The target is a methyltransferase type 11 domain-containing protein from Actinomycetes.

Target sequence: MTTIERTAEPAVRGGWRTPAALYRLISSPALRAVLGWDLPRHDVRVITRKPGAVCLEVGSGGGFYTRALKAHLGEGSTLIALDPSARGTRSLEQDLRTLPGADTVCVTGDGCRLPLADDTADTLFYGYSLEEMPDPIGAIREAHRVLAPGGELVLFLWRPVMNRHRRRPVIDLLETLFERDRSAVGPQNLRLVYRKPVEEICAQDELHACPLCTVS

Starting binder sequence: MKVRIELGPPIDPSELPLPDDWEYRPSDGKPGTFEIELDTDDIDDQEDILDANQDAINEALAEFVAELLRRR

Folding the sequences together gives this model.
């Protein structure tokens, strides 16, 4: 067991200070919908649908995003919902059994050591889970390992916890390993989409995706 | 670079005191989201823009929460 020694609360940036009591309430799915404007069915639509896709949700918790991911990915896709809580994982698997959508497997595991081979996943999704990991840098390196070239890395970050100081090394690593496709800043949230580069196997080299290289 | 700002609940951004020179468009169909053009795609710059409008956003959020509680 490693205890996170945090004494300095970032009182900082963005003016969105969350009192401790409100922070505990924000872990409620209903309250997160109101205060963070988390609309899971809408918000997962950022993920590109692809036939036969493999999507890994890291930190599925009580399934706030898992249900929306299952529906969005659709039949024929695979959703792996990973969470460190075995009890939570079993409960979620039961809840999902009757729902239409992607074939879903709930797995108890460590987000810093993903139980997937290299280049296996088409999408990795972190729904406010990176903040809770003891080694977010290691988690991102694992995400890069597991994600197939051209795959999507989707991160929803909780701004009061993942403030500018704390997220700087995380963002720096993401910008080093991936290409950012999208960012969206909300009152309580930062939503990021990254893509693992495909230069070595990329049809882009064959098709020449840069118009400037052929028109000048 | 075009960047996306989420204001929160279903707020009509055209009713907020946002800078007049922003090119506003609803983004990806989510209410309360718009795109603007910035010279940079830096995430901290995006945060600065949102935070500079914090009072208007907090007021709209408070109205949304109050309405949600009345509907219970």
């Amino acid at each position: 067991m490693t205890t996170i020694e945090r004494t300095a609360e970032p009182a900082v940036r963005g003016g969105w200070r969350t009192p401790a009591a409100l922070y505990r309430l924000i872990s409620s799915p209903a309250l997160r919908a109101v205060l963070g404007w988390d609309l899971p069915r809408h918000d997962v639509r950022v993920i590109t649908r692809k036939p036969g896709a493999v999507c890994l949700e890291v930190g599925s918790g009580g399934g706030f995003y898992t249900r929306a991911l299952k529906a969005h990915l659709g039949e024929g896709s695979t959703l792996i919902a990973l969470d460190p809580s075995a009890r939570g994982t079993r409960s979620l698997e039961q809840d999902l059994r009757t729902l239409p959508g992607a074939d879903t497997v709930c797995v108890t595991g460590d987000g810093c050591r993903l139980p997937l081979a290299d280049d296996t996943a088409d999408t990795l999704f972190y729904g406010y889970s990176l903040e809770e990991m003891p080694d977010p840098i290691g988690a991102i390196r694992e995400a890069h390992r597991v994600l197939a070239p051209g795959g999507e890395l989707v991160l929803f970050l909780w701004r009061p916890v993942m403030n500018r100081h704390r997220r700087r090394p995380v963002i720096d690593l993401l910008e080093t390993l991936f290409e950012r496709d999208r960012s969206a800043v909300g009152p309580q949230n930062l939503r990021l989409v990254y893509r693992k580069p495909v230069e070595e196997i990329c049809a882009q080299d064959e098709l020449h995706a840069c118009p400037l290289c052929t028109v000048s | 670079m075009k960047v996306r700002i989420e204001l929160g609940p279903p707020i009509d951004p055209s009713e907020l005191p946002l800078p007049d020179d922003w090119e506003y468009r609803p983004s990806d169909g989510k209410p309360g989201t718009f795109e603007i053009e910035l010279d940079t795609d830096d995430i901290d710059d995006q945060e600065d823009i949102l935070d500079a409008n914090q009072d208007a956003i907090n007021e709209a959020l408070a109205e949304f929460v109050a309405e949600l509680l009345r509907r219970r």

All structures and effects on binding here are computed rather than measured, reflecting how a structure prediction model judges the interface.

## Mutant 1: positions 41, 48 and 51

The binder takes leucine in place of Asp41, asparagine in place of Asp48 and glutamate in place of Asp51, which is predicted to be deleterious. In the starting design, the first baseline, these aspartates form salt bridges with target Arg180, Arg164 and Arg159, respectively. The mutant cannot be placed reliably, but removing two negative charges beside these arginines probably costs attraction.

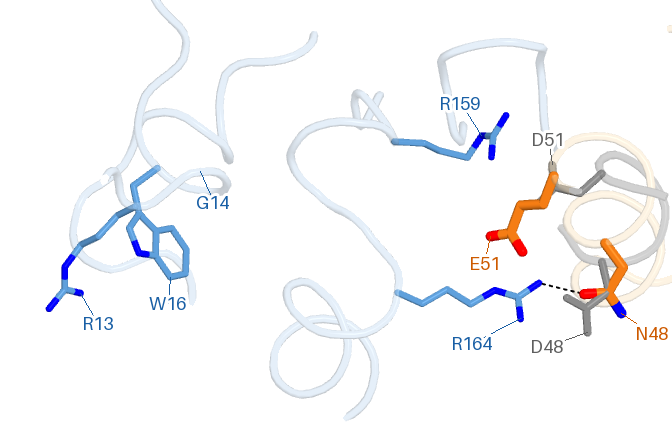
Glutamate in place of Asp51 and asparagine in place of Asp48 near target Arg159 and Arg164, with old side chains gray, new ones orange and target residues blue. These views use one predicted model apiece and draw its polar contacts as dashes; a bond that most other predictions lack is treated as absent in the text.

## Mutant 2: positions 8, 28 and 51

With valine in place of Gly8, glutamate in place of Asp28 and tyrosine in place of Asp51, predicted affinity is lower. In the baseline, Gly8 makes a backbone hydrogen bond with target Trp37, and Asp28 only grazes target Arg45. The new contacts are uncertain, though neutral tyrosine cannot keep the salt bridge to target Arg159.

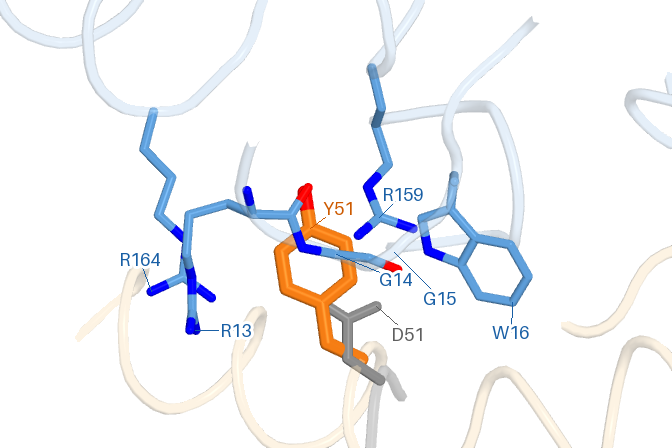
Tyrosine in place of Asp51, overlaid on the baseline pose near target Trp16, Arg159 and Arg164.

## Mutant 3: positions 43, 57 and 61

Lysine in place of Ile43, glutamate in place of Ile57 and tyrosine in place of Leu61 are together expected to reduce affinity. Binder Ile57 and Leu61 make only glancing contact, whereas Ile43 rests against target Ile171, Arg180, Leu190 and Leu192. No dependable pose emerges, but lysine seems poorly suited to a greasy patch bordered by arginine.

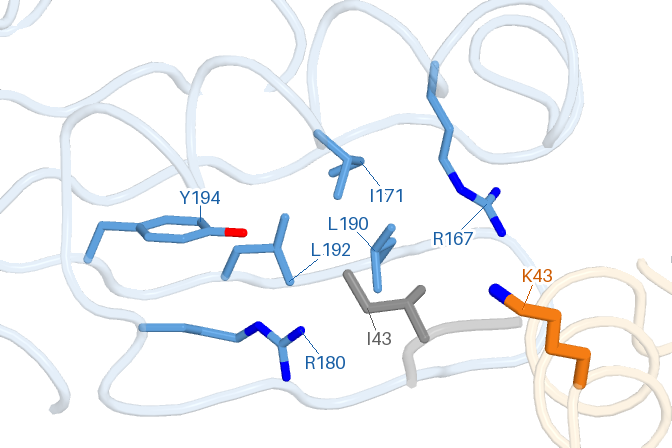
Lysine in place of Ile43, overlaid on the baseline pose near target Ile171, Arg180, Leu190 and Leu192.

## Mutant 4: positions 28, 47 and 58

This mutant has glutamate in place of Asp28, aspartate in place of Glu47 and leucine in place of Asn58, and is computed to be unfavorable. Binder Glu47 forms salt bridges with target Arg159, Arg164 and Arg167, and Asn58 lies against target Trp16. The shorter aspartate may not span those arginines, although the pose is too uncertain to tell.

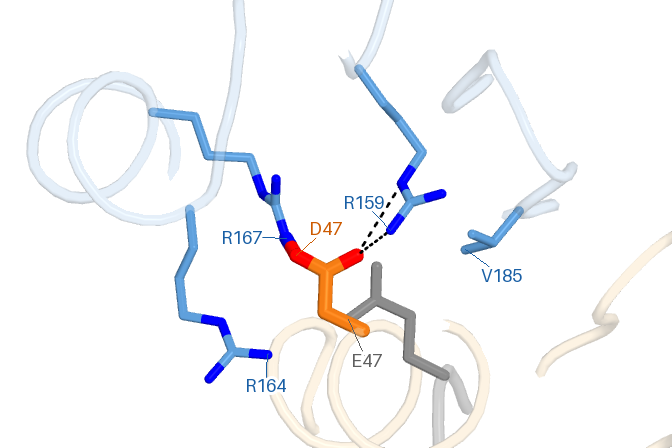
Aspartate in place of Glu47 among target Arg159, Arg164 and Arg167.

## Mutant 5: positions 8, 46 and 58

Proline in place of Gly8, leucine in place of Gln46 and tryptophan in place of Asn58 are predicted to be strongly beneficial, and all three join the baseline.

The binder settles into a shifted pose. Where Asn58 meets target Trp16, the larger Trp58 lies across target Leu35, Gly36, Pro187 and Gln188. Leu46 gives up glutamine's hydrogen bond to target Ser183 but stays against Val185. Pro8 loses the backbone hydrogen bond to target Trp37, now just brushing it and Pro187. Greater nonpolar burial and a stiffer loop could explain the gain, though no single edit can be credited.

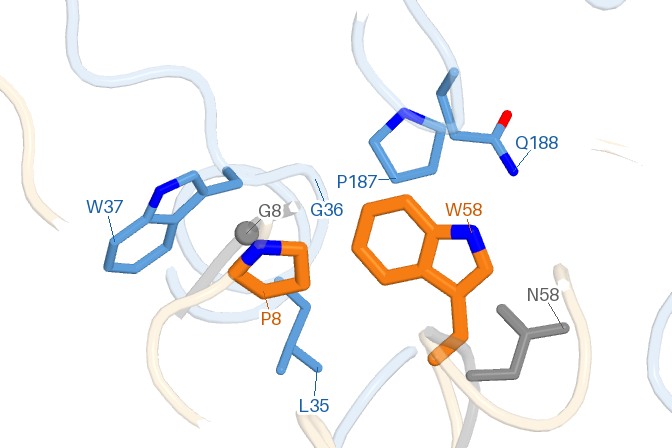
Tryptophan in place of Asn58 and proline in place of Gly8 near target Leu35, Trp37 and Pro187, with the old binder overlaid on the new pose.

## Mutant 6: positions 6, 46 and 51

With isoleucine in place of Glu6, phenylalanine in place of Leu46 and lysine in place of Asp51, predicted affinity is far lower. The edits remove the acids paired with target Arg191 and Arg159 and enlarge the side chain facing target Val185. Lysine may also repel Arg159, but there is no reliable pose to check this against.

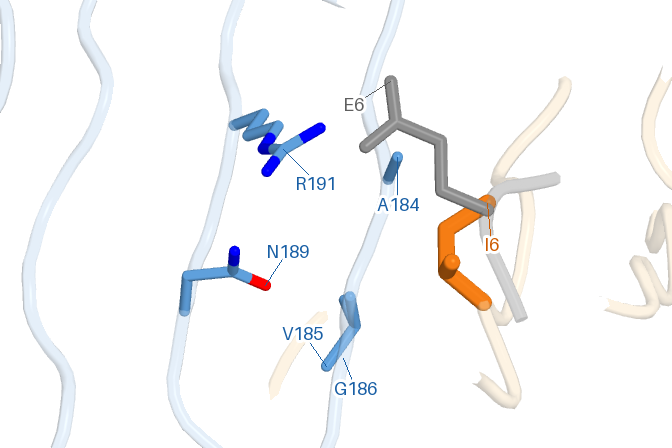
Isoleucine in place of Glu6 near target Ala184, Val185 and Arg191.

## Mutant 7: positions 3, 17 and 28

Alanine in place of Val3, aspartate in place of Pro17 and tyrosine in place of Asp28 are expected to enhance affinity, and the set is carried forward. Tyr28 makes a backbone hydrogen bond with target His42, where aspartate has no lasting contact. Ala3 touches target Ser183 less than valine does, and binder position 17 has no stable partner either way. The pose also moves, adding backbone hydrogen bonds from binder Pro9 to target Trp37 and from binder Asp41 to target Arg180, so the benefit may be partly indirect.

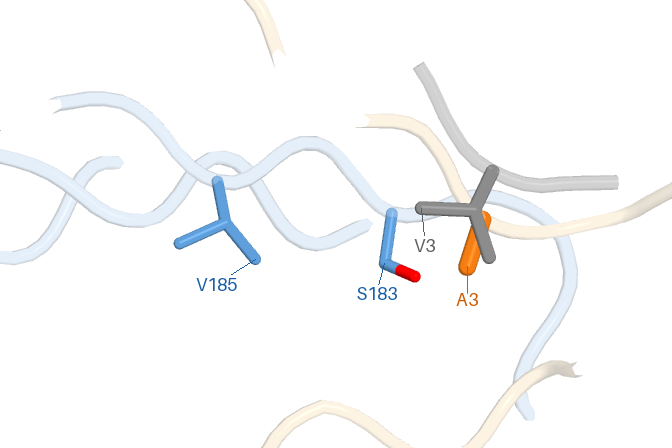
Alanine in place of Val3 beside target Ser183 and Val185.

## Mutant 8: positions 30, 51 and 55

Combining leucine in place of Lys30, proline in place of Asp51 and phenylalanine in place of Asp55 is predicted to be severely damaging. Lys30 forms a salt bridge with target Asp43, hydrogen bonds to the Trp37 backbone and lies along Leu39 and His42. In the altered pose, leucine keeps only the His42 contact. Pro51 loses the salt bridges to target Arg159 and Arg164 and may distort the binder's helix, while Phe55 finds no consistent partner.

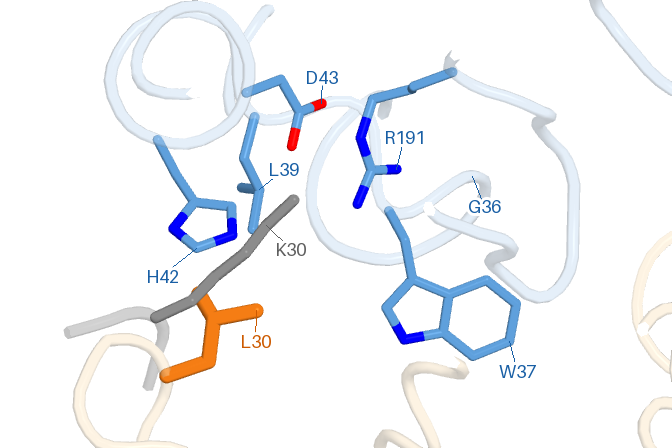
Leucine in place of Lys30 near target Trp37, Leu39, His42 and Asp43.

## Mutant 9: positions 4, 11 and 64

Histidine in place of Arg4, valine in place of Ile11 and tyrosine in place of Phe64 are computed to be favorable, making this the baseline. On the binder's first strand, His4 keeps arginine's backbone pairing with target Ser183 and Val185. Tyr64 stays against target Leu35, and Val11 loses only faint contacts.

Nearby, binder Lys2 gains a backbone hydrogen bond with target Arg180, and Ala3 settles against target Ser183. The edited residues' own contacts do not explain the gain, though less positive charge near target Arg182 might help.

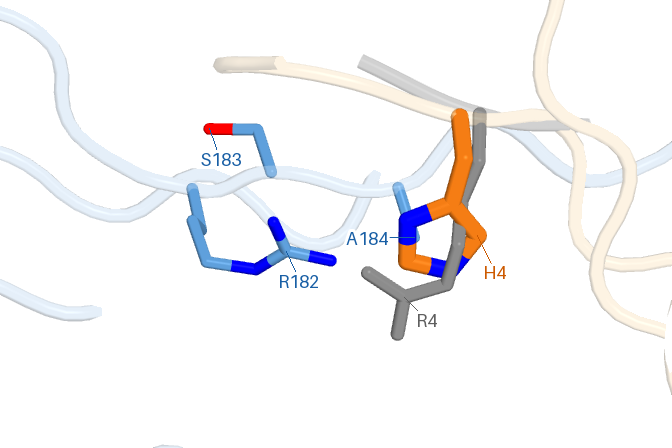
Histidine in place of Arg4 beside target Arg182, Ser183 and Ala184.

## Mutant 10: positions 4, 28 and 43

Two reversions, arginine in place of His4 and aspartate in place of Tyr28, accompany proline in place of Ile43. The result is predicted to be deleterious. Arg4 preserves the strand pairing, but Asp28 loses backbone hydrogen bonds with target His42 and Arg45. Ile43 nestles among target Arg180, Val185, Leu190 and Leu192, whereas proline merely skims Arg180 and Ser183, probably leaving that patch poorly covered.

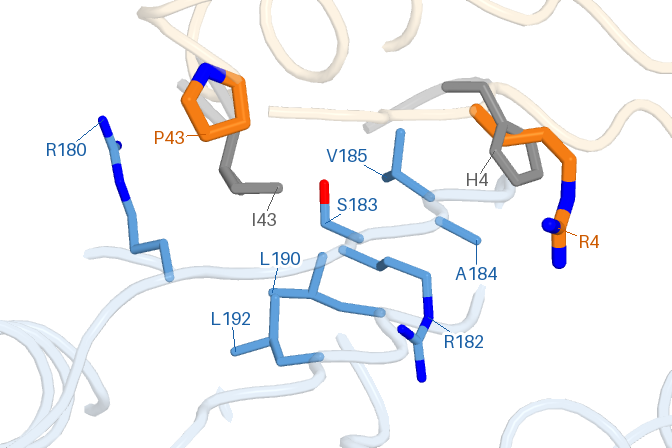
Arginine in place of His4 and proline in place of Ile43 near target Arg180, Ala184, Leu190 and Leu192.

## Mutant 11: positions 28, 47 and 51

Leucine in place of Tyr28, tryptophan in place of Glu47 and glutamine in place of Asp51 are expected to reduce affinity sharply. No trustworthy placement results. Between them, the two acids engage target Arg159, Arg164 and Arg167, so neutralizing both is a plausible cause.

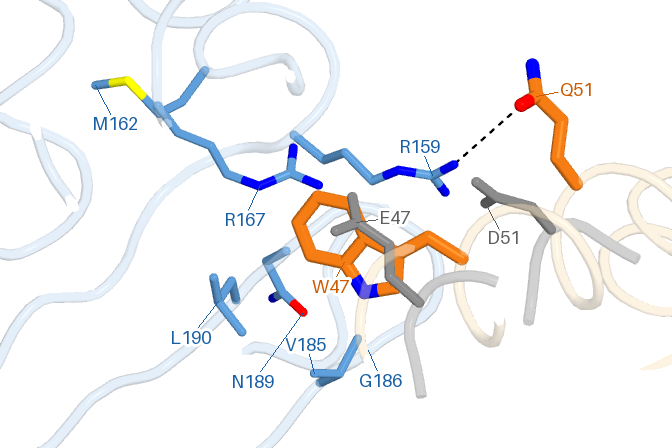
Tryptophan in place of Glu47 and glutamine in place of Asp51 near target Arg159, Met162 and Arg167.

## Mutant 12: positions 3, 41 and 55

Here the binder has serine in place of Ala3, glutamate in place of Asp41 and glycine in place of Asp55. Predicted affinity is much lower. Ser3 hydrogen bonds to target Ser183, and Glu41 retains the backbone hydrogen bond with target Arg180. Gly55 trades a salt bridge with target Arg17 for a backbone hydrogen bond with Trp16. These modest changes do not clearly account for so large a drop, although glycine may also loosen the helix.

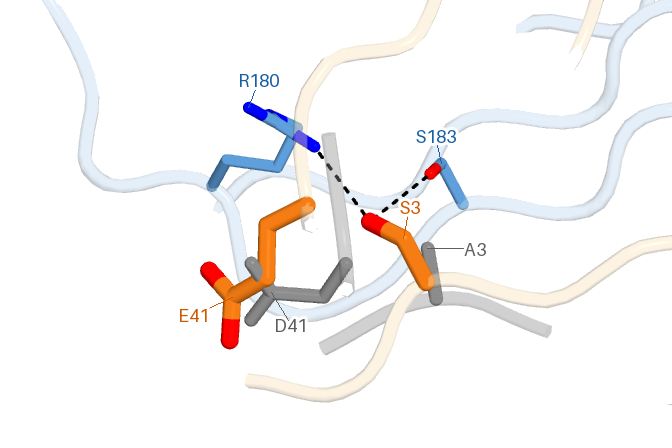
Serine in place of Ala3 and glutamate in place of Asp41 beside target Arg180 and Ser183.

## Mutant 13: positions 1, 30 and 54

Tyrosine in place of Met1, methionine in place of Lys30 and tyrosine in place of Gln54 are computed to be highly unfavorable. Met30 still lies along target Leu39 and His42, but lacks the charged tip that engages Asp43 and the Trp37 backbone. Tyr54 loses glutamine's hydrogen bond to the backbone of target Gly15. Tyr1 adds contacts along target Arg180 to Ser183, apparently too little to compensate.

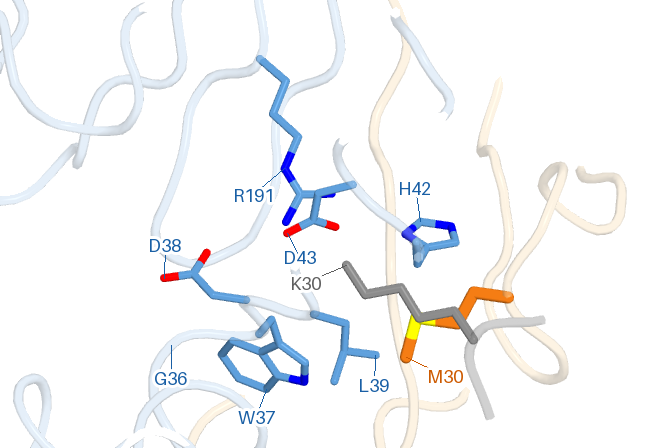
Methionine in place of Lys30 near target Trp37, Leu39, His42 and Asp43.

## Mutant 14: positions 1, 47 and 54

A mutant with tryptophan in place of Met1, tryptophan in place of Glu47 and asparagine in place of Gln54 is predicted to be very damaging. Trp1 loses a backbone hydrogen bond with target Arg182, while Asn54 keeps the bond to target Gly15. Trp47 spreads over target Arg159, Met162, Arg167 and Leu190 but forms no salt bridges, suggesting that bulk cannot replace charge here.

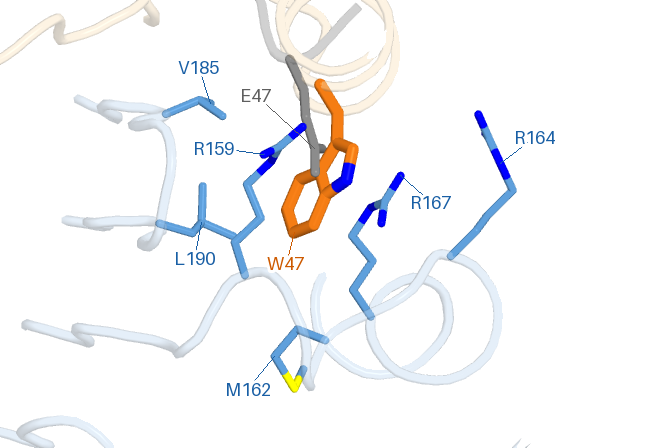
Tryptophan in place of Glu47 among target Arg159, Met162, Arg164 and Arg167.

## Mutant 15: positions 4, 9 and 58

With glutamine in place of His4, tyrosine in place of Pro9 and threonine in place of Trp58, predicted affinity falls steeply. Gln4 maintains the strand pairing as the binder shifts, but Tyr9 loses proline's contacts with target Gly36 and Trp37. In this baseline Trp58 rests on target Trp16 and Ile26. Threonine holds neither, probably because it is too small to reach them.

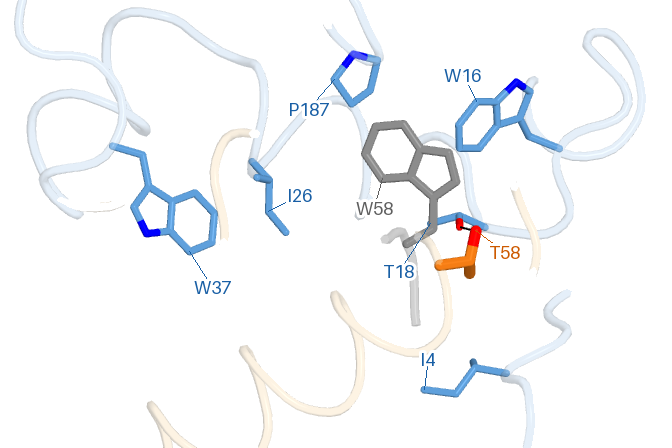
Threonine in place of Trp58 near target Trp16, Ile26 and Trp37.

## Mutant 16: positions 8, 43 and 58

Leucine in place of Pro8, serine in place of Ile43 and alanine in place of Trp58 are predicted to be strongly deleterious. The baseline's Pro8 sits against target Trp37 and Pro187, while its Ile43 and Trp58 cover separate nonpolar patches. The mutant's placement is unresolved, but shrinking both of those side chains likely sacrifices much hydrophobic burial.

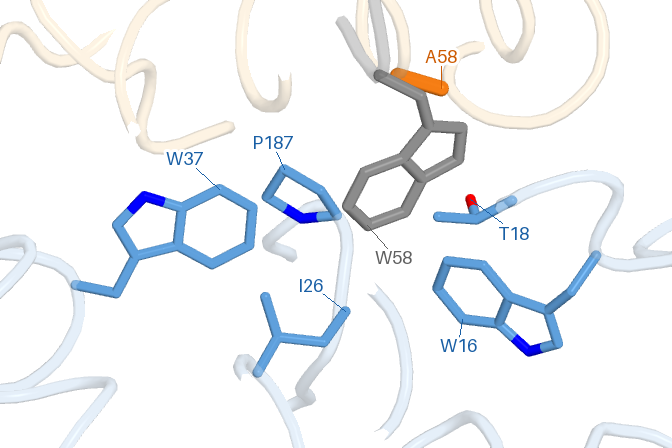
Alanine in place of Trp58, overlaid on the baseline pose near target Trp16 and Ile26.

## Mutant 17: positions 4, 17 and 54

Arginine in place of His4, proline in place of Asp17 and aspartate in place of Gln54 are expected to reduce affinity greatly. Arg4 keeps histidine's contacts, Pro17 has no stable partner, and position 54 switches its hydrogen bond from target Gly15 to Tyr23. Binder Lys2 loses its backbone hydrogen bonds with target Arg180 and Ser183. Fraying there may contribute, but the contacts leave the size of the loss unexplained.

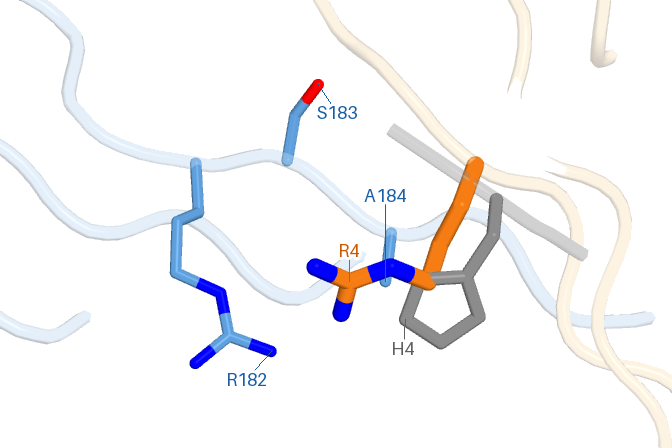
Arginine in place of His4 beside target Arg182, Ser183 and Ala184.

## What the target wants

The best design is mutant 9, which also carries the edits of mutants 5 and 7. Its predicted affinity is far higher than the starting binder's, and its interface is modelled with confidence.

Final binder sequence: MKAHIELPPPVDPSELDLPDDWEYRPSYGKPGTFEIELDTDDIDDLEDILDANQDAIWEALAEYVAELLRRR

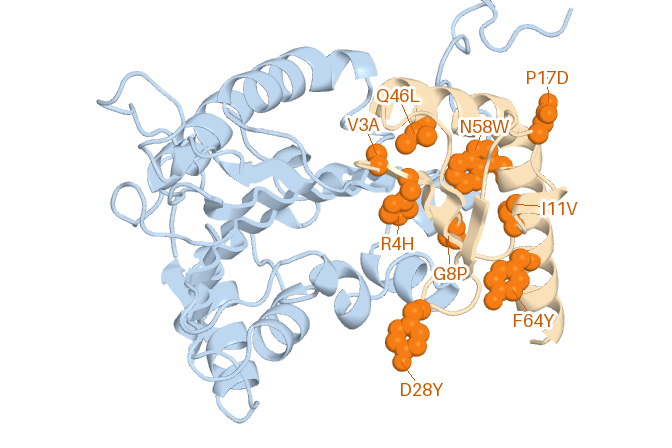
The final complex, with the target pale blue, the binder pale orange and side chains that differ from the start as orange spheres.

Because every mutant combines edits, preferences at single positions are inferences. The predictions favor a binder helix with acids facing target Arg159, Arg164 and Arg167: glutamate at 47 and aspartates at 48 and 51. Further along, binder Gln54 and Asp55 engage target Gly15 and Arg17. The same helix appears to need nonpolar anchors, with isoleucine at 43 against target Leu190 and Leu192, leucines at 46 and 50 against target Val185, and tryptophan at 58 against target Trp16 and Ile26.

Outside the helix, the predictions favor backbone pairing between binder residues 2 to 6 and target Ser183 to Val185, with histidine at 4 and a glutamate at 6 that reaches target Arg191. They also favor prolines at 8 and 9 beside target Trp37, tyrosine at 28 by target His42, and lysine at 30 to pair with target Asp43.

The changes to avoid, by these predictions, are neutralizing or reversing the acids at 47 and 51, putting a polar residue or proline at 43, shrinking Trp58, removing the charge at 30, and introducing proline or glycine into the helix.